Biochemist: What surface does this nanobody cover on its target, the SCP domain-containing protein from Deinococcus?

Structural biologist: A patch of strands and neighbouring loops that mixes hydrophobic and polar side chains. The structures and binding effects are all model predictions, so experiments might show something different.

Biochemist: The target sequence is: MTPTRVRLPLRPLVTGLLAAALGSAALAGGGTAPLNTAPQTTAPFGCRPGYVRPDFRALTAQLTQARALWARQRPASYTYDVNQIAAPVLFPGTRVTVSGGRVTRTTLAPGQEGTVNPALSARTMDARFNEMAATLKAQAKAPCPIVRQSFDPAYGYPTRFASGLGDEGIMDGFGEWTISNFTVN

The starting nanobody is: QVQLQESGGGLVQPGGSLRLSCAASGFTFSDYHMSWVRQAPGEGREWVSYISKSFGMTYYADSVKGRFTIARDNVKNTLYLLMDSLKSDDTAVYYCARLVNKEVRIYEDGAVDVWGQGTQVTVSS

In silico complex, binder last:
Amino acid sequence: MTPTRVRLPLRPLVTGLLAAALGSAALAGGGTAPLNTAPQTTAPFGCRPGYVRPDFRALTAQLTQARALWARQRPASYTYDVNQIAAPVLFPGTRVTVSGGRVTRTTLAPGQEGTVNPALSARTMDARFNEMAATLKAQAKAPCPIVRQSFDPAYGYPTRFASGLGDEGIMDGFGEWTISNFTVN
Amino acid sequence: QVQLQESGGGLVQPGGSLRLSCAASGFTFSDYHMSWVRQAPGEGREWVSYISKSFGMTYYADSVKGRFTIARDNVKNTLYLLMDSLKSDDTAVYYCARLVNKEVRIYEDGAVDVWGQGTQVTVSS
Repeated sequence: MTPTRVRLPLRPLVTGLLAAALGSAALAGGGTAPLNTAPQTTAPFGCRPGYVRPDFRALTAQLTQARALWARQRPASYTYDVNQIAAPVLFPGTRVTVSGGRVTRTTLAPGQEGTVNPALSARTMDARFNEMAATLKAQAKAPCPIVRQSFDPAYGYPTRFASGLGDEGIMDGFGEWTISNFTVN
Repeated sequence: QVQLQESGGGLVQPGGSLRLSCAASGFTFSDYHMSWVRQAPGEGREWVSYISKSFGMTYYADSVKGRFTIARDNVKNTLYLLMDSLKSDDTAVYYCARLVNKEVRIYEDGAVDVWGQGTQVTVSS
């Protein structure tokens, strides 16, 4: 069972996941052509074939609506599990407890192994909303943005978020997380 | 029993296309990130592509980007690699790989907990 190494000409691993994901706009230098009514072109280098630019007005409206619901429904104390990737790094599922508007505990989710990384996982839902809003603003200026989000219909908290670039040559700076097992304490 | 079974390999001419399939069984396919990894004769394993479980976010090695497409069908429990514009350098055994959620880079051996048996792709004129 000899481990096999995959050799890629990639940048060193970066552990600053959400900051790197939020910094995707800083990495996405030039603007991409959907800014006018000019004839459509085949996907240029830098955007994958079949790429469709996200509707950032709709994403922002969805986020704002979900945040308003959260503000009305937010419990004083709650627990949730988060699974995330800061490409190219995978992380173990983490259980986060929030009380009084701050994170009070982070542990491995049940059945997970490894080490909790609080810099990535220790978030209130309000902090996650803030980071998502900043990401939408930054990504709206990127040439080939990828952003996907979803929200709990009862409480409004985010359940999934992914951010990155549609540039097939960039592996760093993509982030993705999902939330499950939301429990009011 | 957890299994990954690849198919669709074969001999093609340069510039040709192939579609690899990987049938997954014995586990909840939609709960796992998946990759393709290849190994050329006499060489180490080379990570080819990755697809996430949540939103199907995809990543590709520089050597295949723009030519290969990874896809998954969570209803059929099947992973795909669509290979276009094949070159002789693409000759390898292609493995389907199930990834773990632990602190590890997706292109390293430690990211894979289940390997398929492999399918041979040969690009030759």

Numbering runs sequentially along each chain, with no antibody scheme. The first step is L99→D in the binder's CDR3. What happens?

Structural biologist: L99 rests against target L90. The replacement is expected to reduce affinity greatly, and no reliable bound arrangement emerges. A charge beside that leucine is probably costly.

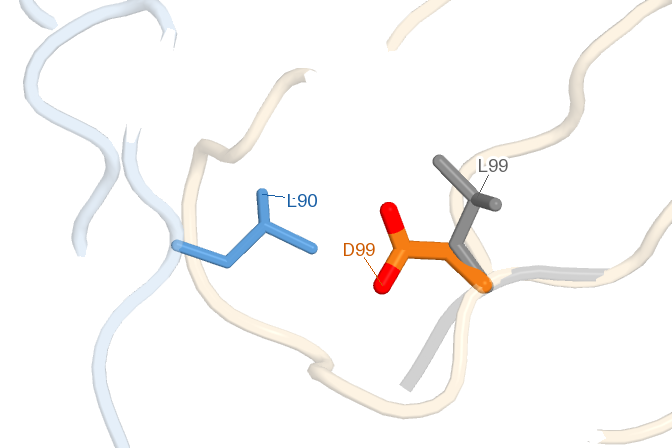
L99→D near target L90, overlaid on the earlier design's pose, with the old side chain gray, the new one orange and target residues blue. In every panel, a dashed line is a polar contact in that particular model; the discussion ignores those that don't recur across predictions.

Biochemist: What about K53→M in CDR2?

Structural biologist: K53 only grazes target N83. Predicted affinity is higher, making this the best design so far. Methionine lies against target N83 and T178, while binder S54 and the F55 backbone gain hydrogen bonds to target T178 and E176, respectively. An uncharged side chain may settle more easily on these strands.

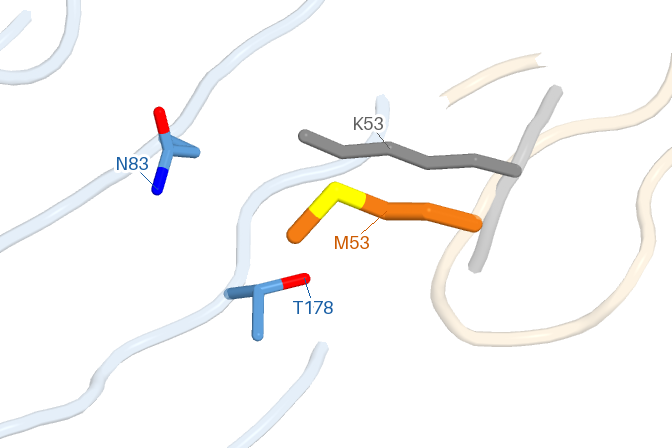
K53→M with target N83 and T178.

Biochemist: Keeping M53, what do Y50→S in CDR2 and V104→N in CDR3 do together?

Structural biologist: Y50 touches target I85, and V104 touches target L90 and pairs with its backbone. The variant is a poorer predicted binder. The backbone bond survives, but both side-chain contacts disappear and the nanobody shifts. Lost hydrophobic contact is a likely cause, though neither replacement can be blamed alone.

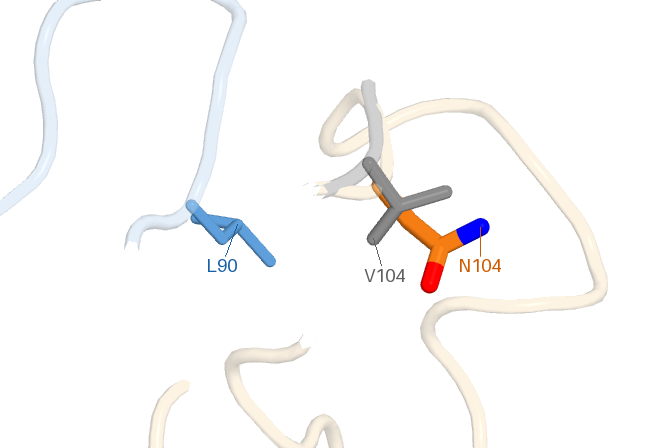
V104→N with target L90.

Biochemist: And S54→G in CDR2?

Structural biologist: S54 contacts target R160 and E176 and hydrogen-bonds to T178 and, through its backbone, R160. The replacement is predicted to be beneficial and is carried forward. Glycine only brushes those residues, but the binder moves and its F55 reaches target S150. Perhaps glycine lets the loop turn more comfortably.

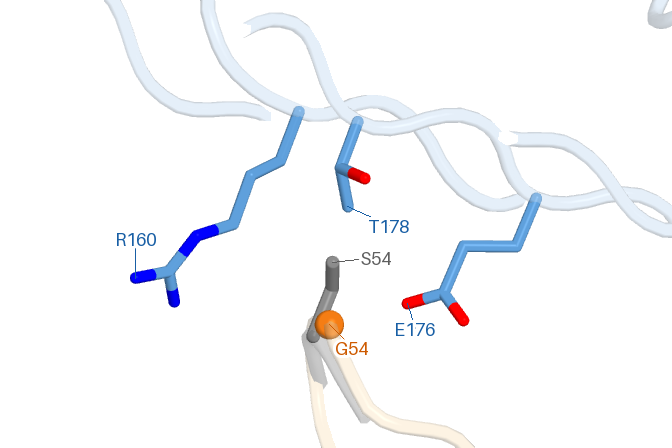
S54→G with target R160, E176 and T178.

Biochemist: How does S52→R fare in the same loop?

Structural biologist: S52 hydrogen-bonds to target E176. Predicted affinity is far lower, with no dependable placement of the binder. Arginine could complement glutamate's charge, but it is probably too large for this spot.

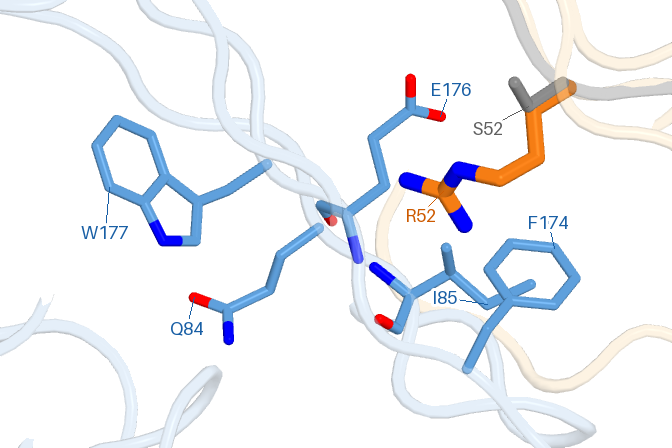
S52→R overlaid on the earlier design's pose, near target I85, F174 and E176.

Biochemist: What about M53→Q in CDR2 with E103→F in CDR3?

Structural biologist: M53 sits against target N83, and E103 against target F91. The pair is expected to enhance affinity, and both join the best design so far. In an adjusted pose, Q53 hydrogen-bonds to target T178, F103 contacts target V89 and F91, and the binder's G54 backbone bonds to target E176. Either replacement could contribute, since each seems to match its surroundings.

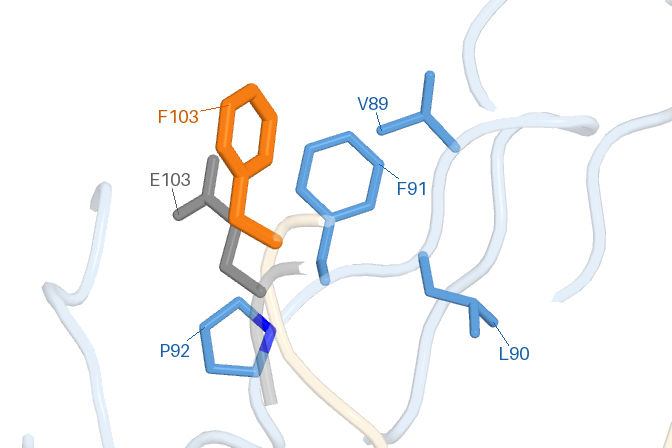
E103→F with target V89, L90, F91 and P92.

Biochemist: From there, what does F103→V do?

Structural biologist: F103 spans target V89 and F91. The variant is predicted to bind much more weakly. Valine only skims the target from V89 to P92, which suggests that this position needs the ring's reach as well as its hydrophobicity.

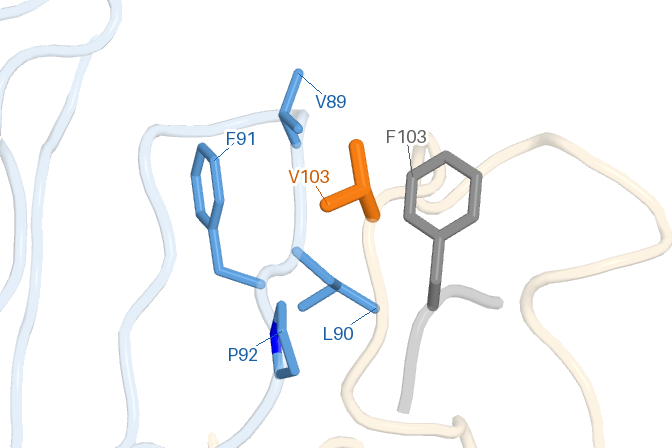
F103→V with target V89, L90, F91 and P92.

Biochemist: And F55→E in CDR2?

Structural biologist: F55 lies across target R148, Q149, S150, R160 and F161, with its backbone bonded to E176. The replacement is predicted to be strongly deleterious. Glutamate hardly meets the two arginines, and binder G54 loses its backbone bonds to target R160 and E176. Opposite charge apparently cannot replace the ring's broad packing.

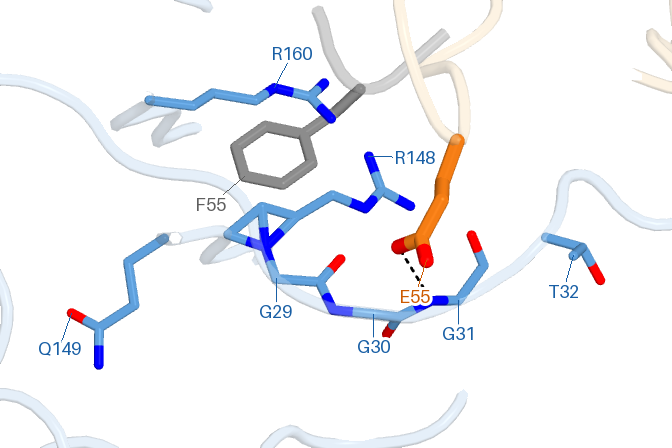
F55→E with target R148, Q149 and R160.

Biochemist: What about F55→Y?

Structural biologist: The starting point is the same phenylalanine across those two target strands. Predicted affinity is much lower. Yet tyrosine keeps most of the packing and adds hydrogen bonds to target Q149, S150 and R160, while binder Y59 leaves target A87 as the pose moves. The contacts don't explain so large a drop, though burying the hydroxyl may carry a cost.

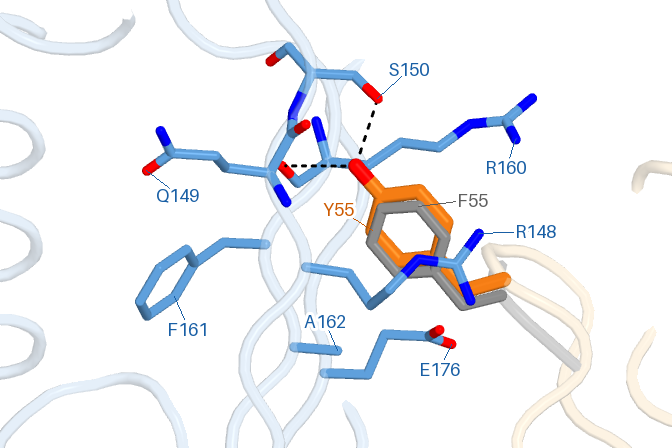
F55→Y with target R148, Q149, S150, R160, F161 and A162.

Biochemist: How about Y107→A in CDR3?

Structural biologist: Y107 leans on target P88. This is a much poorer predicted binder. Alanine leaves P88 and merely grazes target V6, and binder Y50 comes off target F174. Aromatic rings pack well on proline, so this one may help seat the nanobody.

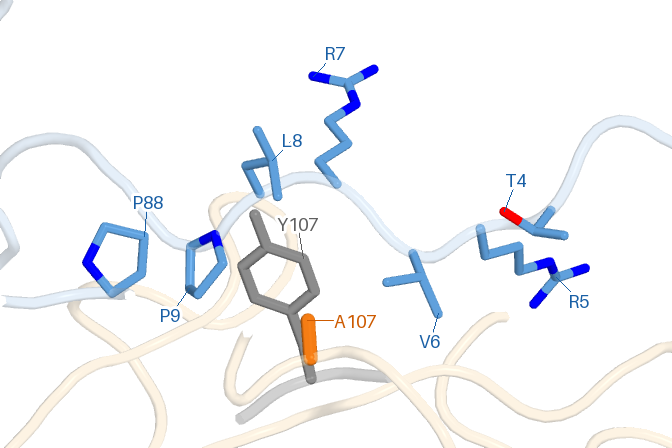
Y107→A with target P88 and the stretch from T4 to P9.

Biochemist: What does N101→G do in that loop?

Structural biologist: N101 hydrogen-bonds to target N83. The replacement is expected to reduce affinity sharply. The bond is gone, leaving faint contact with target F91, P92, Q112 and E113. Glycine probably removes a polar anchor and may loosen the loop too.

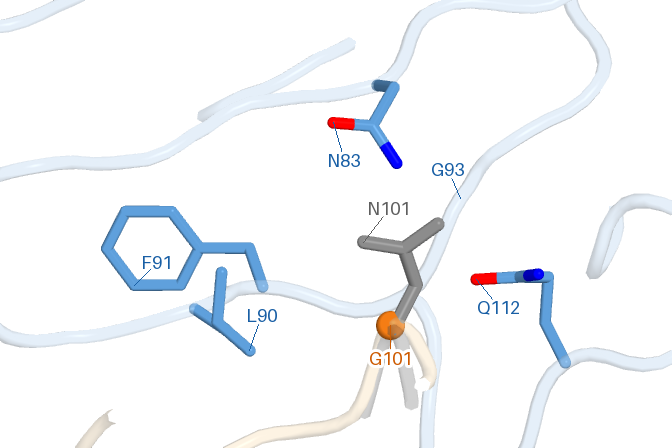
N101→G with target N83, F91 and Q112.

Biochemist: And V104→S?

Structural biologist: V104 meets target L90 through both side chain and backbone. Predicted affinity is far lower. Serine keeps only the backbone bond, as asparagine did, and binder F103 slips from target V89 toward P92. Both polar replacements point to a need for hydrophobic cover over L90.

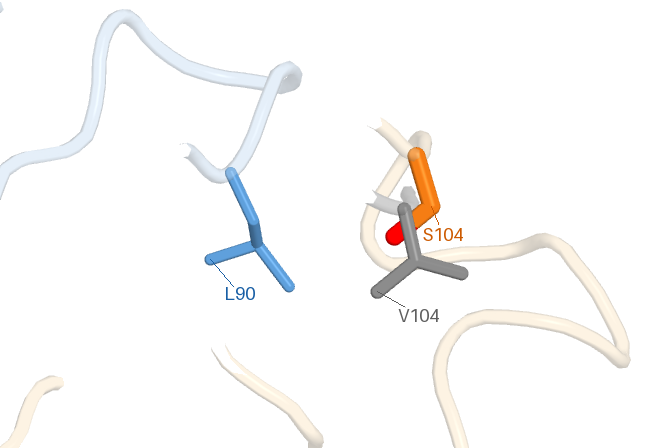
V104→S with target L90.

Biochemist: What happens with F55→R and N101→D together?

Structural biologist: F55 covers the target strands around R148 and R160, and N101 bonds to target N83. The variant is predicted to bind far more weakly, and its position on the target is uncertain. Arginine may be repelled by the target's arginines, and aspartate may suit N83 less well, but this step cannot separate the effects.

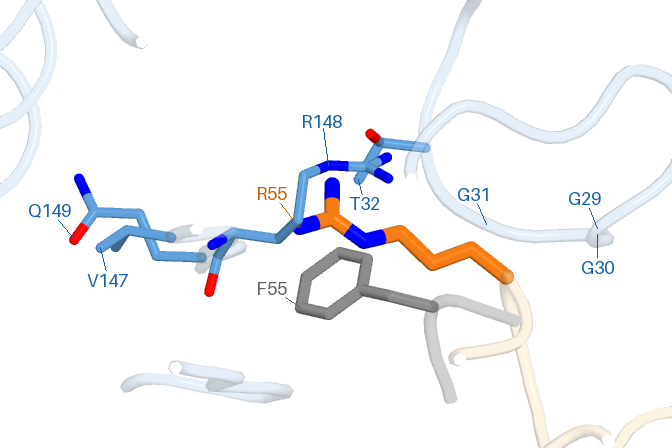
F55→R overlaid on the earlier design's pose, near target R148, Q149 and G29 to T32.

Biochemist: What about I106→F in CDR3?

Structural biologist: I106 contacts target P88 and L90 and forms a backbone bond with P88. The replacement is predicted to be deleterious. Phenylalanine keeps all that and adds target I85 and A87, but binder Y50 loses target F174, and binder G54 its bond to target E176. The extra bulk may push CDR2 out of place.

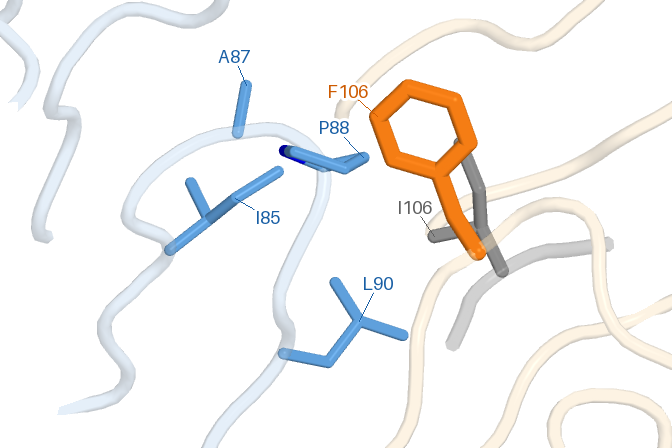
I106→F with target I85, A87, P88 and L90.

Biochemist: And I51→P in CDR2 with K102→V in CDR3?

Structural biologist: I51 has no consistent target contact, and K102 just brushes target L90, F91, P92 and E113. The pair is expected to reduce affinity greatly, and no trustworthy complex results. Proline might distort the backbone leading into CDR2, but the valine could also contribute.

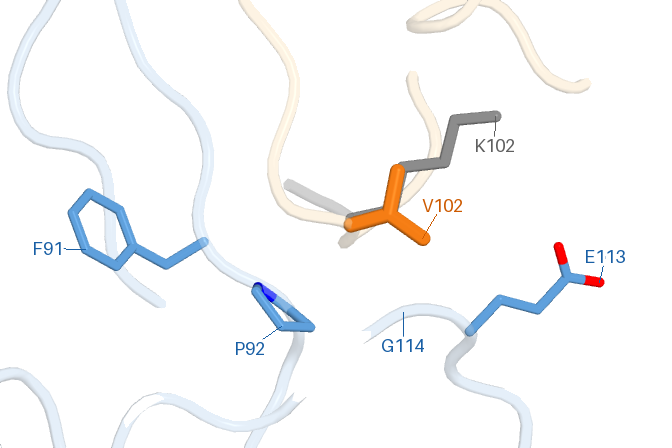
K102→V with target F91, P92, E113 and G114.

Biochemist: What does S52→R do now that Q53 and F103 are present?

Structural biologist: S52 still hydrogen-bonds to target E176. The variant is again a far poorer predicted binder, without a reliable pose. Seeing this in both backgrounds supports the idea that space here is tight.

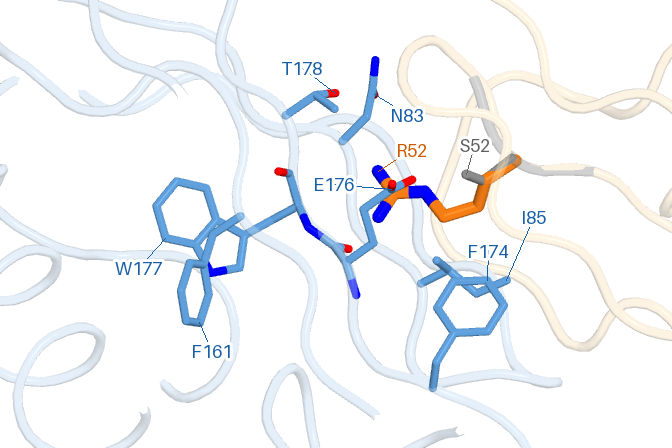
S52→R overlaid on the earlier design's pose, near target N83, I85, F174, E176 and T178.

Biochemist: How about Y59→I in CDR2 with N101→V in CDR3?

Structural biologist: Y59 bridges two target loops, touching A87, P88, D172 and G173, while N101 bonds to target N83. Predicted affinity is much lower. With the binder repositioned, I59 contacts target D172 and F174, and V101 contacts target P92 and Q112. Losing the bridge, the hydrogen bond or both probably outweighs the new packing.

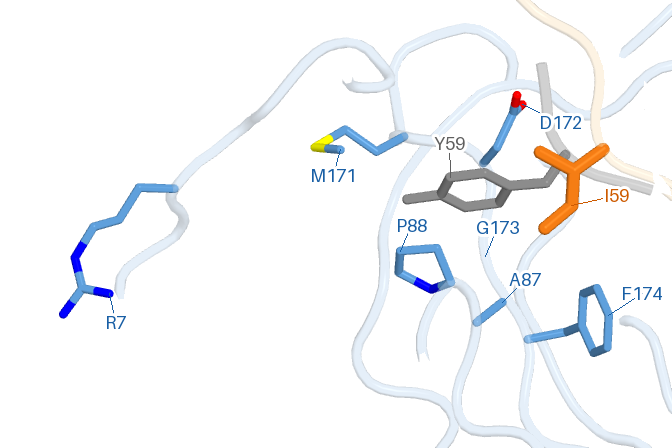
Y59→I with target A87, P88, D172, G173 and F174.

Biochemist: Which design comes out best overall?

Structural biologist: The one from the sixth step, which differs from the start by K53→Q, S54→G and E103→F. It is predicted to bind much more tightly than the start, with a confidently modelled interface.

Its sequence is: QVQLQESGGGLVQPGGSLRLSCAASGFTFSDYHMSWVRQAPGEGREWVSYISQGFGMTYYADSVKGRFTIARDNVKNTLYLLMDSLKSDDTAVYYCARLVNKFVRIYEDGAVDVWGQGTQVTVSS

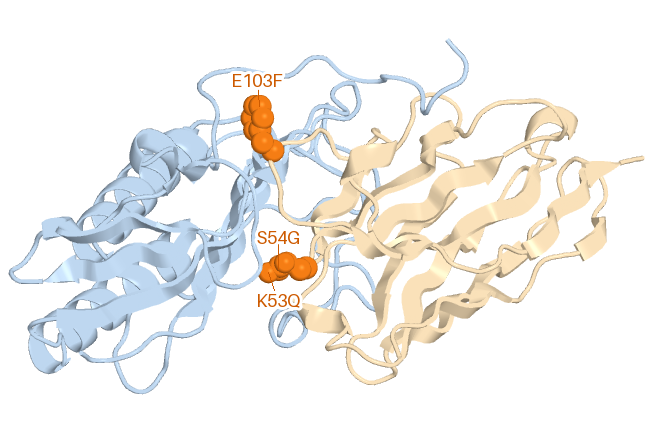
The whole final complex, with the target pale blue, the binder pale orange and the side chains that differ from the start as orange spheres.

Biochemist: So what does this target want from a binder?

Structural biologist: In CDR3, the predictions favor hydrophobic cover for the target stretch from P88 to F91. That means aliphatic side chains at binder positions 99, 104 and 106 around target L90, and aromatic rings at 103 and 107. Backbone bonds from 104 and 106 accompany that packing, along with an asparagine at 101 that bonds to target N83.

In CDR2, they favor a small serine at 52 for target E176, an uncharged residue such as glutamine at 53 for target T178, glycine at 54, and phenylalanine at 55 across the strands bearing target R148 and R160. The binder's tyrosines at 50 and 59 seem worth keeping, though the evidence comes only from paired replacements.

They argue against charge at binder positions 55 and 99, polar side chains at 104, smaller ones at 103 and 107, and more bulk at 52 and 106. Extra contacts are no guarantee either: tyrosine at 55 and phenylalanine at 106 both add some, and both lower predicted affinity.